# Shaping a minibinder against terrestric acid biosynthesis cluster protein E

The starting design is a 64-residue, three-helix minibinder that lays its first helix against terrestric acid biosynthesis cluster protein E, from Ascomycota.

Target: MAAPALPVSLTPALSDRDAIADALYRGVIAFDTADEVLFKSALTEDAVLVLNGTVMEGYDAIYSGCYVNIAKMDTNHFLTNMRVNITEESKAQVSCSALSQHYRGGEGMKPGSDFLLAGGLYAVELVKDAGDGLWKIKHWTLKTTWGQGDWAVFGK

Starting design: QKPLSESEILFLFAWMSAFLDGLDEEEQLEVMKDFVRKYLDGDLDEEEIKLIKKVFKKFLKNRQ

Folding the sequences together gives this model.
């Protein structure tokens, strides 16, 4: 790892808008760095992930069905065009674009390696956890819009 | 060397699901088999086909 990992809670305290965005960043940086503690901090226990129509209900299902499969790869997920809508004191919605590069684990620096570059859209519902004060993903929808490269990299 | 687990295959199918719009179940299964053939760089044996069919049923059950 080229730089030290930042903690779950950043200082000074983030505005609600920055903290909501940080929940998404914790989720995708956790994929890219295989940081399980950071990933768990980003979701509620009863979170739902919908990946291209496939539903994973609860943190444990998301962990075993998605996190472990991505975290073992060489990836970067880039989020942009983020729009944050605070609907209640402790509820929010986010939409954003996601651009992600995927290589088989260990192959990201190997010349000529197969890859998949994917563009997609996230639609996210978040809540602020009363117990620790963190904003967390409660419902995470990802729809892949396009992909370039070799989709078989996911099946290693 | 390691064979694909059910979790890994289900994850792959979730990603590939964008290619399935407009296809019936039989057509979807054939697309999924072709995807796994490309990954393995070879033909599927009987055990692999059984596993793919098993995971495909779970994939269909887990869809919205």
């Amino acid at each position: 790892m080229a730089a030290p990992a930042l903690p779950v809670s950043l200082t000074p305290a983030l505005s609600d808008r920055d903290a909501i965005a940080d929940a998404l960043y914790r989720g995708v940086i956790a994929f890219d760095t295989a940081d399980e503690v950071l990933f768990k901090s980003a979701l509620t226990e009863d979170a739902v992930l919908v990946l291209n129509g496939t539903v994973m209900e609860g943190y444990d299902a998301i962990y075993s069905g998605c996190y472990v499969n991505i975290a073992k790869m060489d990836t970067n997920h880039f989020l942009t065009n983020m729009r944050v809508n605070i609907t209640e004191e402790s509820k929010a919605q986010v939409s954003c674009s996601a651009l992600s590069q995927h290589y088989r684990g260990g192959e990201g620096m190997k010349p000529g390696s197969d890859f998949l570059l994917a563009g997609g859209l996230y639609a996210v519902e978040l809540v602020k956890d009363a117990g620790d004060g963190l904003w967390k993903i409660k419902h995470w929808t990802l729809k892949t819009t396009w992909g370039q490269g070799d989709w078989a990299v996911f099946g290693k | 060397q390691k064979p694909l687990s059910e979790s890994e295959i289900l994850f792959l199918f979730a990603w590939m699901s964008a290619f399935l719009d407009g296809l019936d179940e039989e057509e979807q299964l054939e697309v999924m088999k072709d995807f796994v053939r490309k990954y393995l760089d070879g033909d599927l044996d009987e055990e692999e086909i059984k596993l793919i069919k098993k995971v495909f049923k779970k994939f269909l059950k887990n869809r919205q």

On helix 1, the binder's Phe11 and Trp15 share a hydrophobic surface that includes the target's Leu51 and Phe154. Helix 2 meets the target's C-terminal stretch, Asp150 to Lys156, while the binder's tail pairs with the backbone of target Gly53 and Val55. Every structure here, and every gain, loss or neutral effect, is computed rather than measured.

## The binder's tail and the interface rim

Q: Round 1 applies S17T/F59M/Q64E to the starting design. What follows?

A: Predicted binding is reduced, and the changes are dropped. Originally, binder Ser17 hydrogen-bonds to the backbone of target Asn52, Phe59 grazes target Thr54, and Gln64 rests on target Val50 and Val55. A charge beside those valines may be unfavorable, but the variant has no reliable placement to inspect.

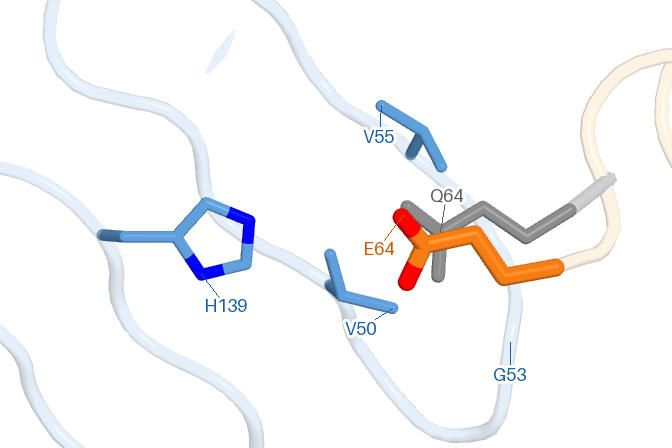
Q64E, with the old side chain in gray, the new in orange, and target Val50, Gly53, Val55 and His139 in blue. Throughout, dashed lines are the polar contacts of just the one model drawn; a bond that most other predictions lack is treated as absent in the text.

Q: How does E8D/K38H/Q64D fare in round 2?

A: It is predicted to bind more weakly, so the start remains the running best. Binder Glu8 and Lys38 form salt bridges with target Lys72 and Asp150, respectively. A shorter aspartate and a mostly neutral histidine could weaken these pairings, though the new pose is too uncertain to tell.

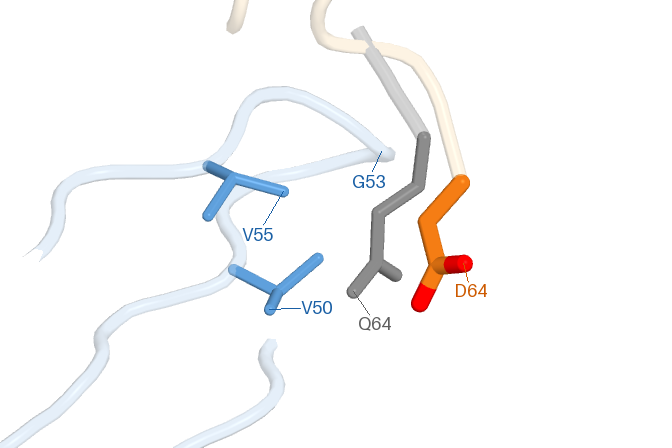
Q64D beside target Val50, Gly53 and Val55.

Q: Round 3 makes Y39A in helix 2. What is the effect?

A: Predicted binding is improved, and Ala39 is carried forward. The tyrosine lay against target Ala152, Gly155 and Lys156, hydrogen-bonding to the backbone there. Alanine retains the Gly155 contact, while binder Ser7 gains a backbone hydrogen bond to target Asn69. Removing the ring may let helix 1 settle better.

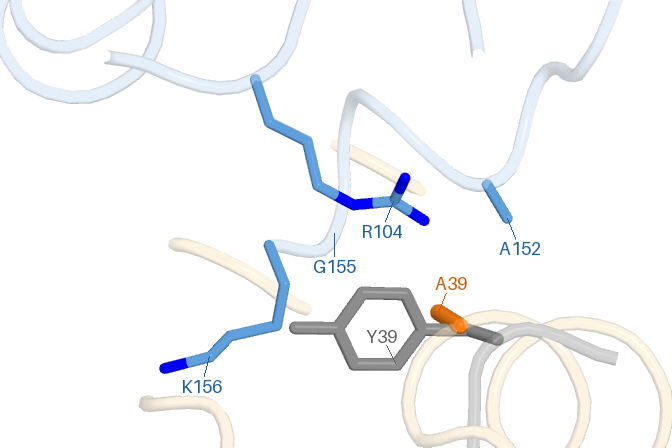
Y39A with target Arg104, Ala152, Gly155 and Lys156.

Q: What comes of S7A/L12I/F59V in round 4?

A: Predicted binding is greatly reduced, and the set is discarded. In the running best, binder Ser7 hydrogen-bonds to target Ser64 and Asn69, and Leu12 touches target Gly155. Losing the serine hydroxyl is a plausible cost, but the variant cannot be placed with confidence and no change is isolated.

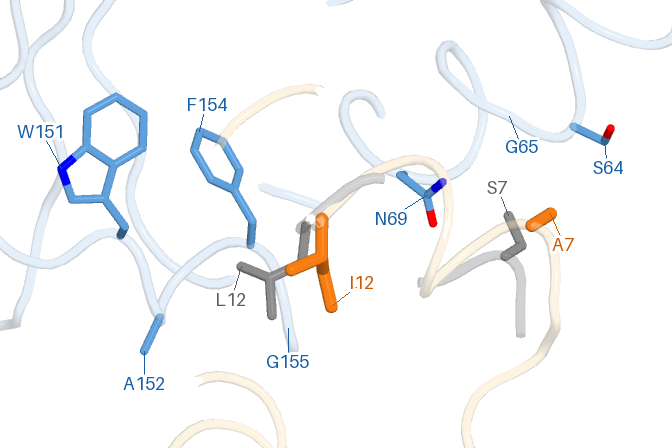
S7A and L12I among target Ser64, Asn69, Trp151, Phe154 and Gly155.

Q: Round 5 tries N62R at the end of helix 3. What happens?

A: Predicted binding is essentially unchanged, and the running best keeps Asn62. Either residue pairs with target Val55 through the main chain, which probably explains why the side chain matters little.

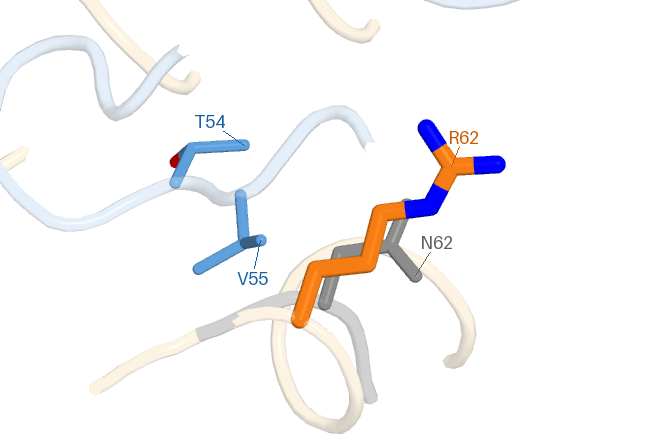
N62R next to target Thr54 and Val55.

## Helix 1 and the hydrophobic surface

Q: How does round 6, A14S/F19V/R63L, compare with the running best?

A: It is predicted to bind more weakly and is set aside. Binder Ser14 keeps alanine's contacts with target Leu51 and Thr54 and adds a hydrogen bond to the latter, while Leu63 settles against target Gly53. Val19, however, loses phenylalanine's contact with target Trp151. The new contacts apparently do not repay the combined costs.

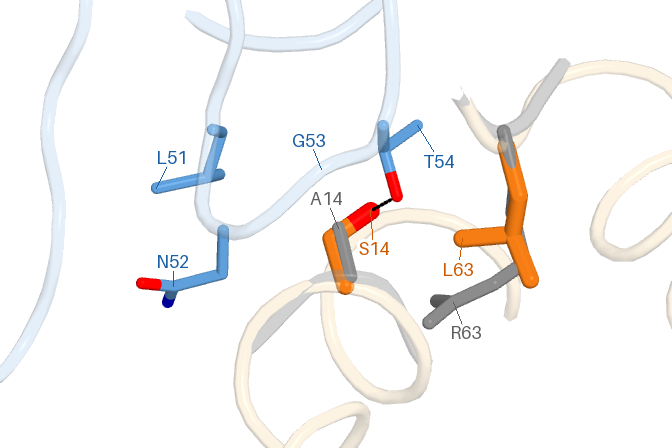
A14S and R63L with target Leu51, Asn52, Gly53 and Thr54.

Q: Round 7 makes F11A in helix 1. What is the result?

A: Predicted binding is sharply reduced, so Phe11 stays. Its ring nestles among target Leu51, Cys66, Asn69, Ile70 and Phe154, and with alanine no dependable pose emerges. A methyl group cannot fill that largely nonpolar space, suggesting that the ring anchors the helix.

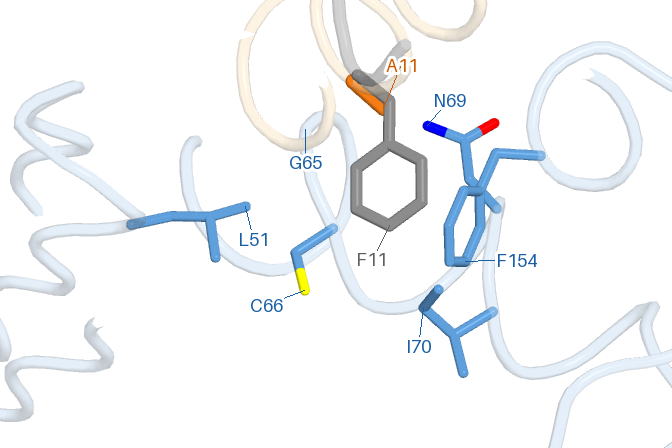
F11A amid target Leu51, Cys66, Asn69, Ile70 and Phe154.

Q: What does A18P, further along helix 1, do in round 8?

A: The variant is predicted to bind more tightly and becomes the running best. Alanine had no lasting contact, whereas proline rests against target Asn52. Proline often disrupts helices, but here the added packing seems to outweigh any strain.

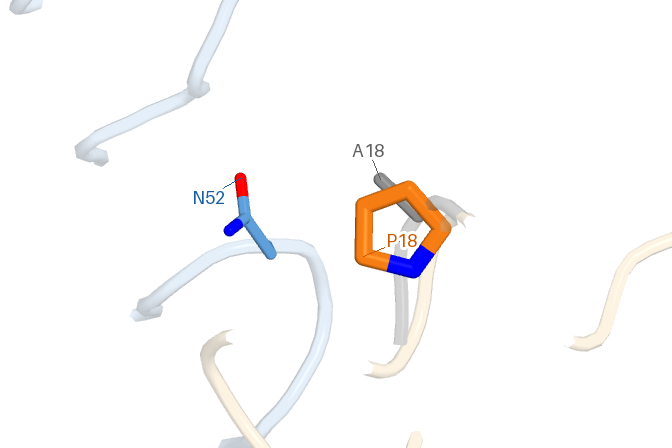
A18P beside target Asn52.

Q: Round 9 combines K2N/W15Y/F35Q. How does it fare?

A: Predicted binding is improved, and all three changes are kept. Like tryptophan, binder Tyr15 contacts target His102, Ala118, Thr144, Trp151 and Phe154. It gives up target Leu51 but hydrogen-bonds to Ser100, His102 and, through the backbone, Asn52. A phenol may suit this partly polar pocket.

The binder's Asn2 and Gln35 only brush the target. Its Leu12 gains contact with target Trp151, its Phe19 with Trp146, and its Ala14 with Asn52. No single change can claim the gain.

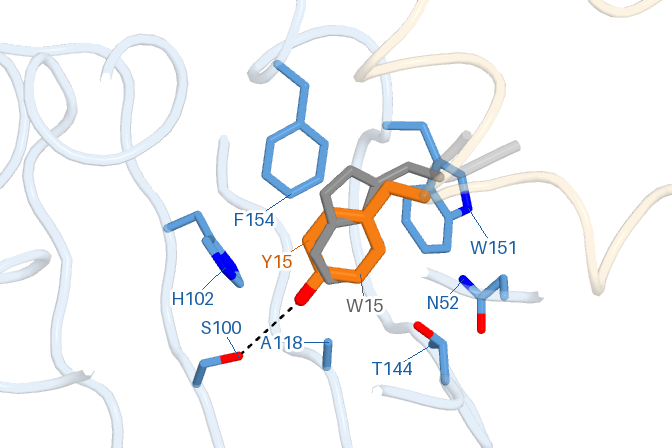
W15Y surrounded by target Asn52, Ser100, His102, Ala118, Thr144, Trp151 and Phe154.

Q: What is the effect of F19Y in round 10?

A: Predicted binding stays about the same, and the change is not adopted. Binder Tyr19 still meets target Trp151 but trades packing against Trp146 for a hydrogen bond to the Gly147 backbone. Binder Tyr15 also loses its bond to target Ser100, so gains and losses may cancel.

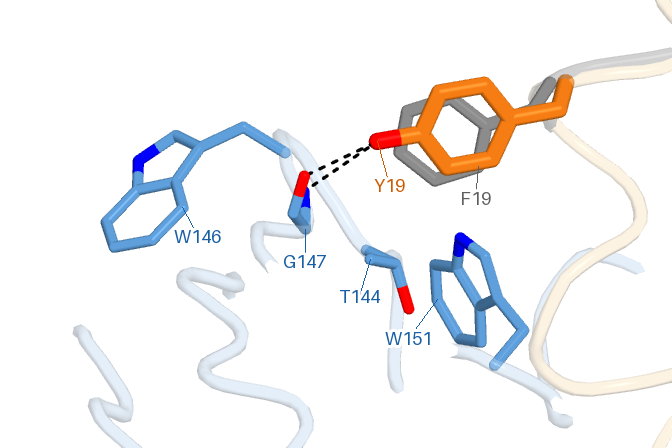
F19Y with target Thr144, Trp146, Gly147 and Trp151.

Q: Round 11 introduces L10F/F19L/N62R. What follows?

A: Tighter binding is predicted, and this becomes the running best. Where binder Leu10 made no consistent contact, Phe10 covers target Thr54 and Met56. Binder Leu19 keeps target Trp151 but not Trp146, and binder Leu12 regains target Gly155. Meanwhile, binder Ala14 loses its bond to target Asn52, and Tyr15 loses target Ser100 and Thr144. Since N62R alone was neutral, the new aromatic packing is a plausible cause, though it is not tested separately.

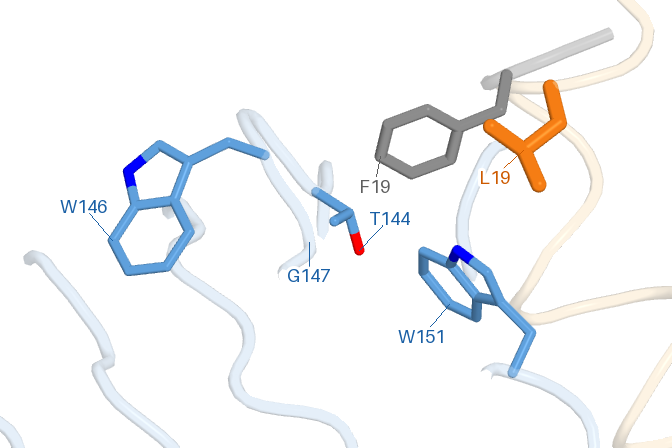
F19L near target Thr144, Trp146, Gly147 and Trp151.

Q: How does L12A/Y15F/Q64N perform in round 12?

A: It is predicted to bind far more weakly and is dropped. Binder Leu12 lay against target Trp151, Phe154 and Gly155, whereas alanine only skims Phe154. Binder Phe15 exchanges target Leu51 and His102 for Leu116, and Asn64 loses target Val50. Packing also thins at binder Leu4, Phe10 and Arg63, so the cost may be spread widely.

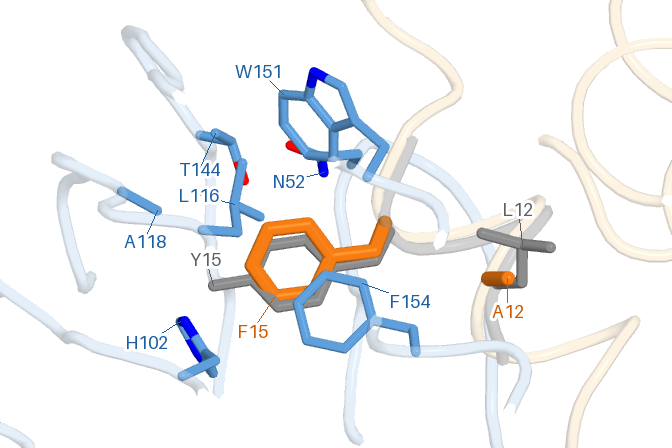
Y15F and L12A with target His102, Leu116, Ala118, Trp151 and Phe154.

## The N-terminal loop and neighboring helices

Q: Round 13 tests P3D/L4F/L40I, in the opening loop and helix 2. What happens?

A: Predicted binding is reduced, and the running best stands. Binder Phe4 meets target Gly155 and Lys156 as leucine did. Binder position 40 still grazes that lysine, while Asp3 loses proline's faint contact with it. These small differences do not explain the result.

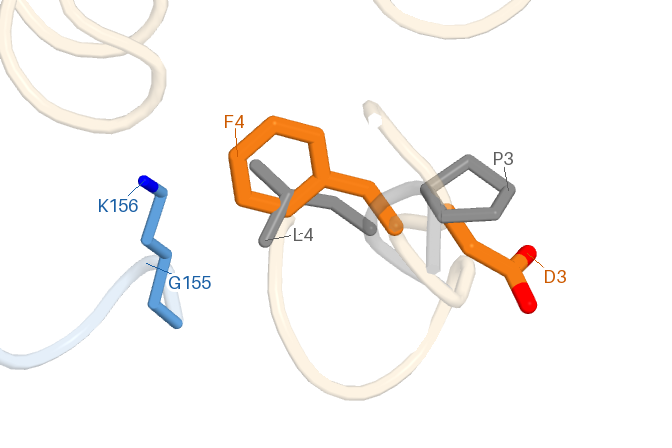
L4F and P3D beside target Gly155 and Lys156.

Q: What does Y15L do in round 14?

A: Much weaker binding is predicted, so Tyr15 remains. Leucine keeps target Leu51, Phe154 and the backbone bond to Asn52, but no longer reaches His102, Ala118 or Trp151. Binder Phe11 also loses target Leu51, and Leu12 loses target Trp151. A large, flat ring appears to fill this pocket and help seat its neighbors.

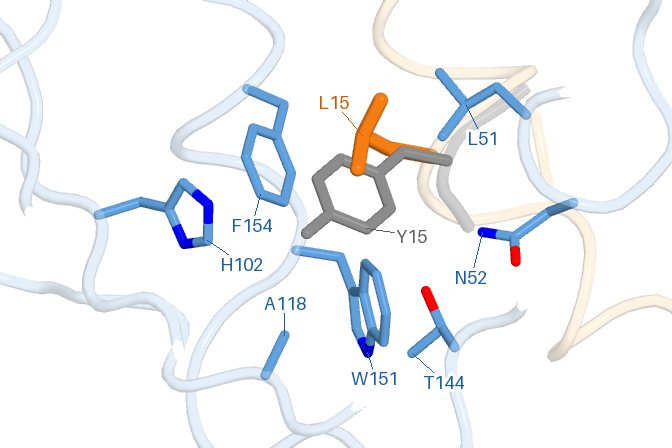
Y15L among target Leu51, His102, Ala118, Trp151 and Phe154.

Q: Round 15 makes E8I early in helix 1. What is the outcome?

A: The variant is predicted to bind more weakly, and Glu8 is retained. Isoleucine touches target Gly155 but cannot form the salt bridge to Lys72. Binder Leu4 and Leu12 also lose packing at the target's C-terminal end. The charge pair probably helps position this end of the helix.

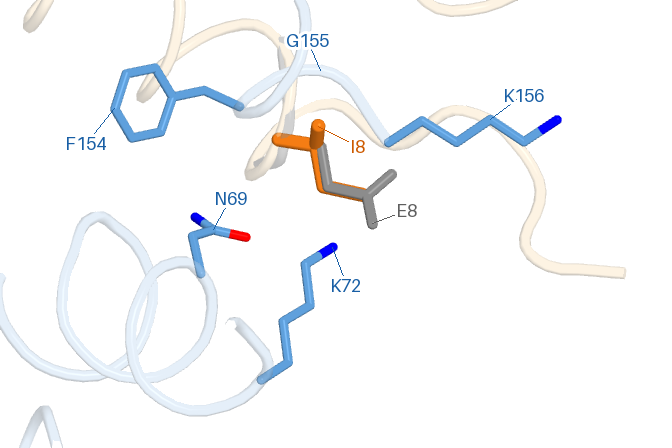
E8I with target Asn69, Lys72, Phe154, Gly155 and Lys156.

Q: How does A14S/L29F/K38D fare in round 16?

A: Predicted binding is reduced, and none of the changes is kept. Binder Ser14 again hydrogen-bonds to target Thr54, and position 29 has no stable contact either way. Binder Asp38 loses lysine's salt bridge to target Asp150, and Leu12 slips off target Gly155. Charge reversal is a likely cost, although serine may contribute.

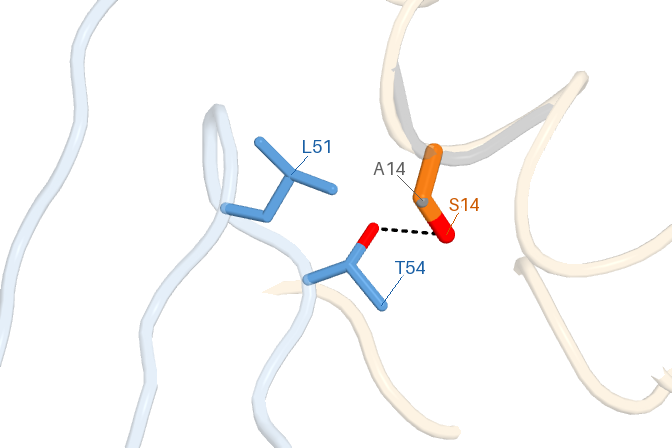
A14S against target Leu51 and Thr54.

## The whole interface

The best design overall comes from round 11. It carries K2N/L10F/W15Y/A18P/F19L/F35Q/Y39A/N62R and is predicted to bind far more tightly than the start, with a confidently modelled interface.

Final design: QNPLSESEIFFLFAYMSPLLDGLDEEEQLEVMKDQVRKALDGDLDEEEIKLIKKVFKKFLKRRQ

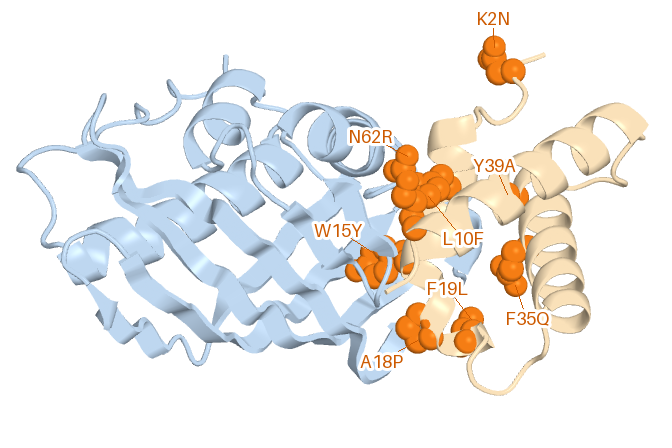
The final complex, with the target in pale blue, the binder in pale orange and side chains that differ from the start as orange spheres.

The predictions favor a binder whose first helix carries aromatic anchors: phenylalanine at 11 against target Leu51, Ile70 and Phe154, and a large ring such as tyrosine at 15, reaching target His102 and Trp151. Proline helps at binder position 18, and the best design extends the nonpolar face with Phe10, Leu12, Ala14 and Leu19.

At the rim, they favor a small residue at binder position 39 and glutamate at 8, opposite target Lys72. Combined changes also suggest keeping the binder's Ser7 for hydrogen bonding, Lys38 for its salt bridge and Gln64 for packing. Binder position 62 bonds through its backbone and accepts asparagine or arginine.

The clearest things to avoid are removing the ring at binder position 11 or 15 and breaking the Glu8 salt bridge. Serine at 14, alanine at 12 and acidic residues at 38 or 64 appear only in combinations predicted to bind more weakly, so their individual costs remain uncertain.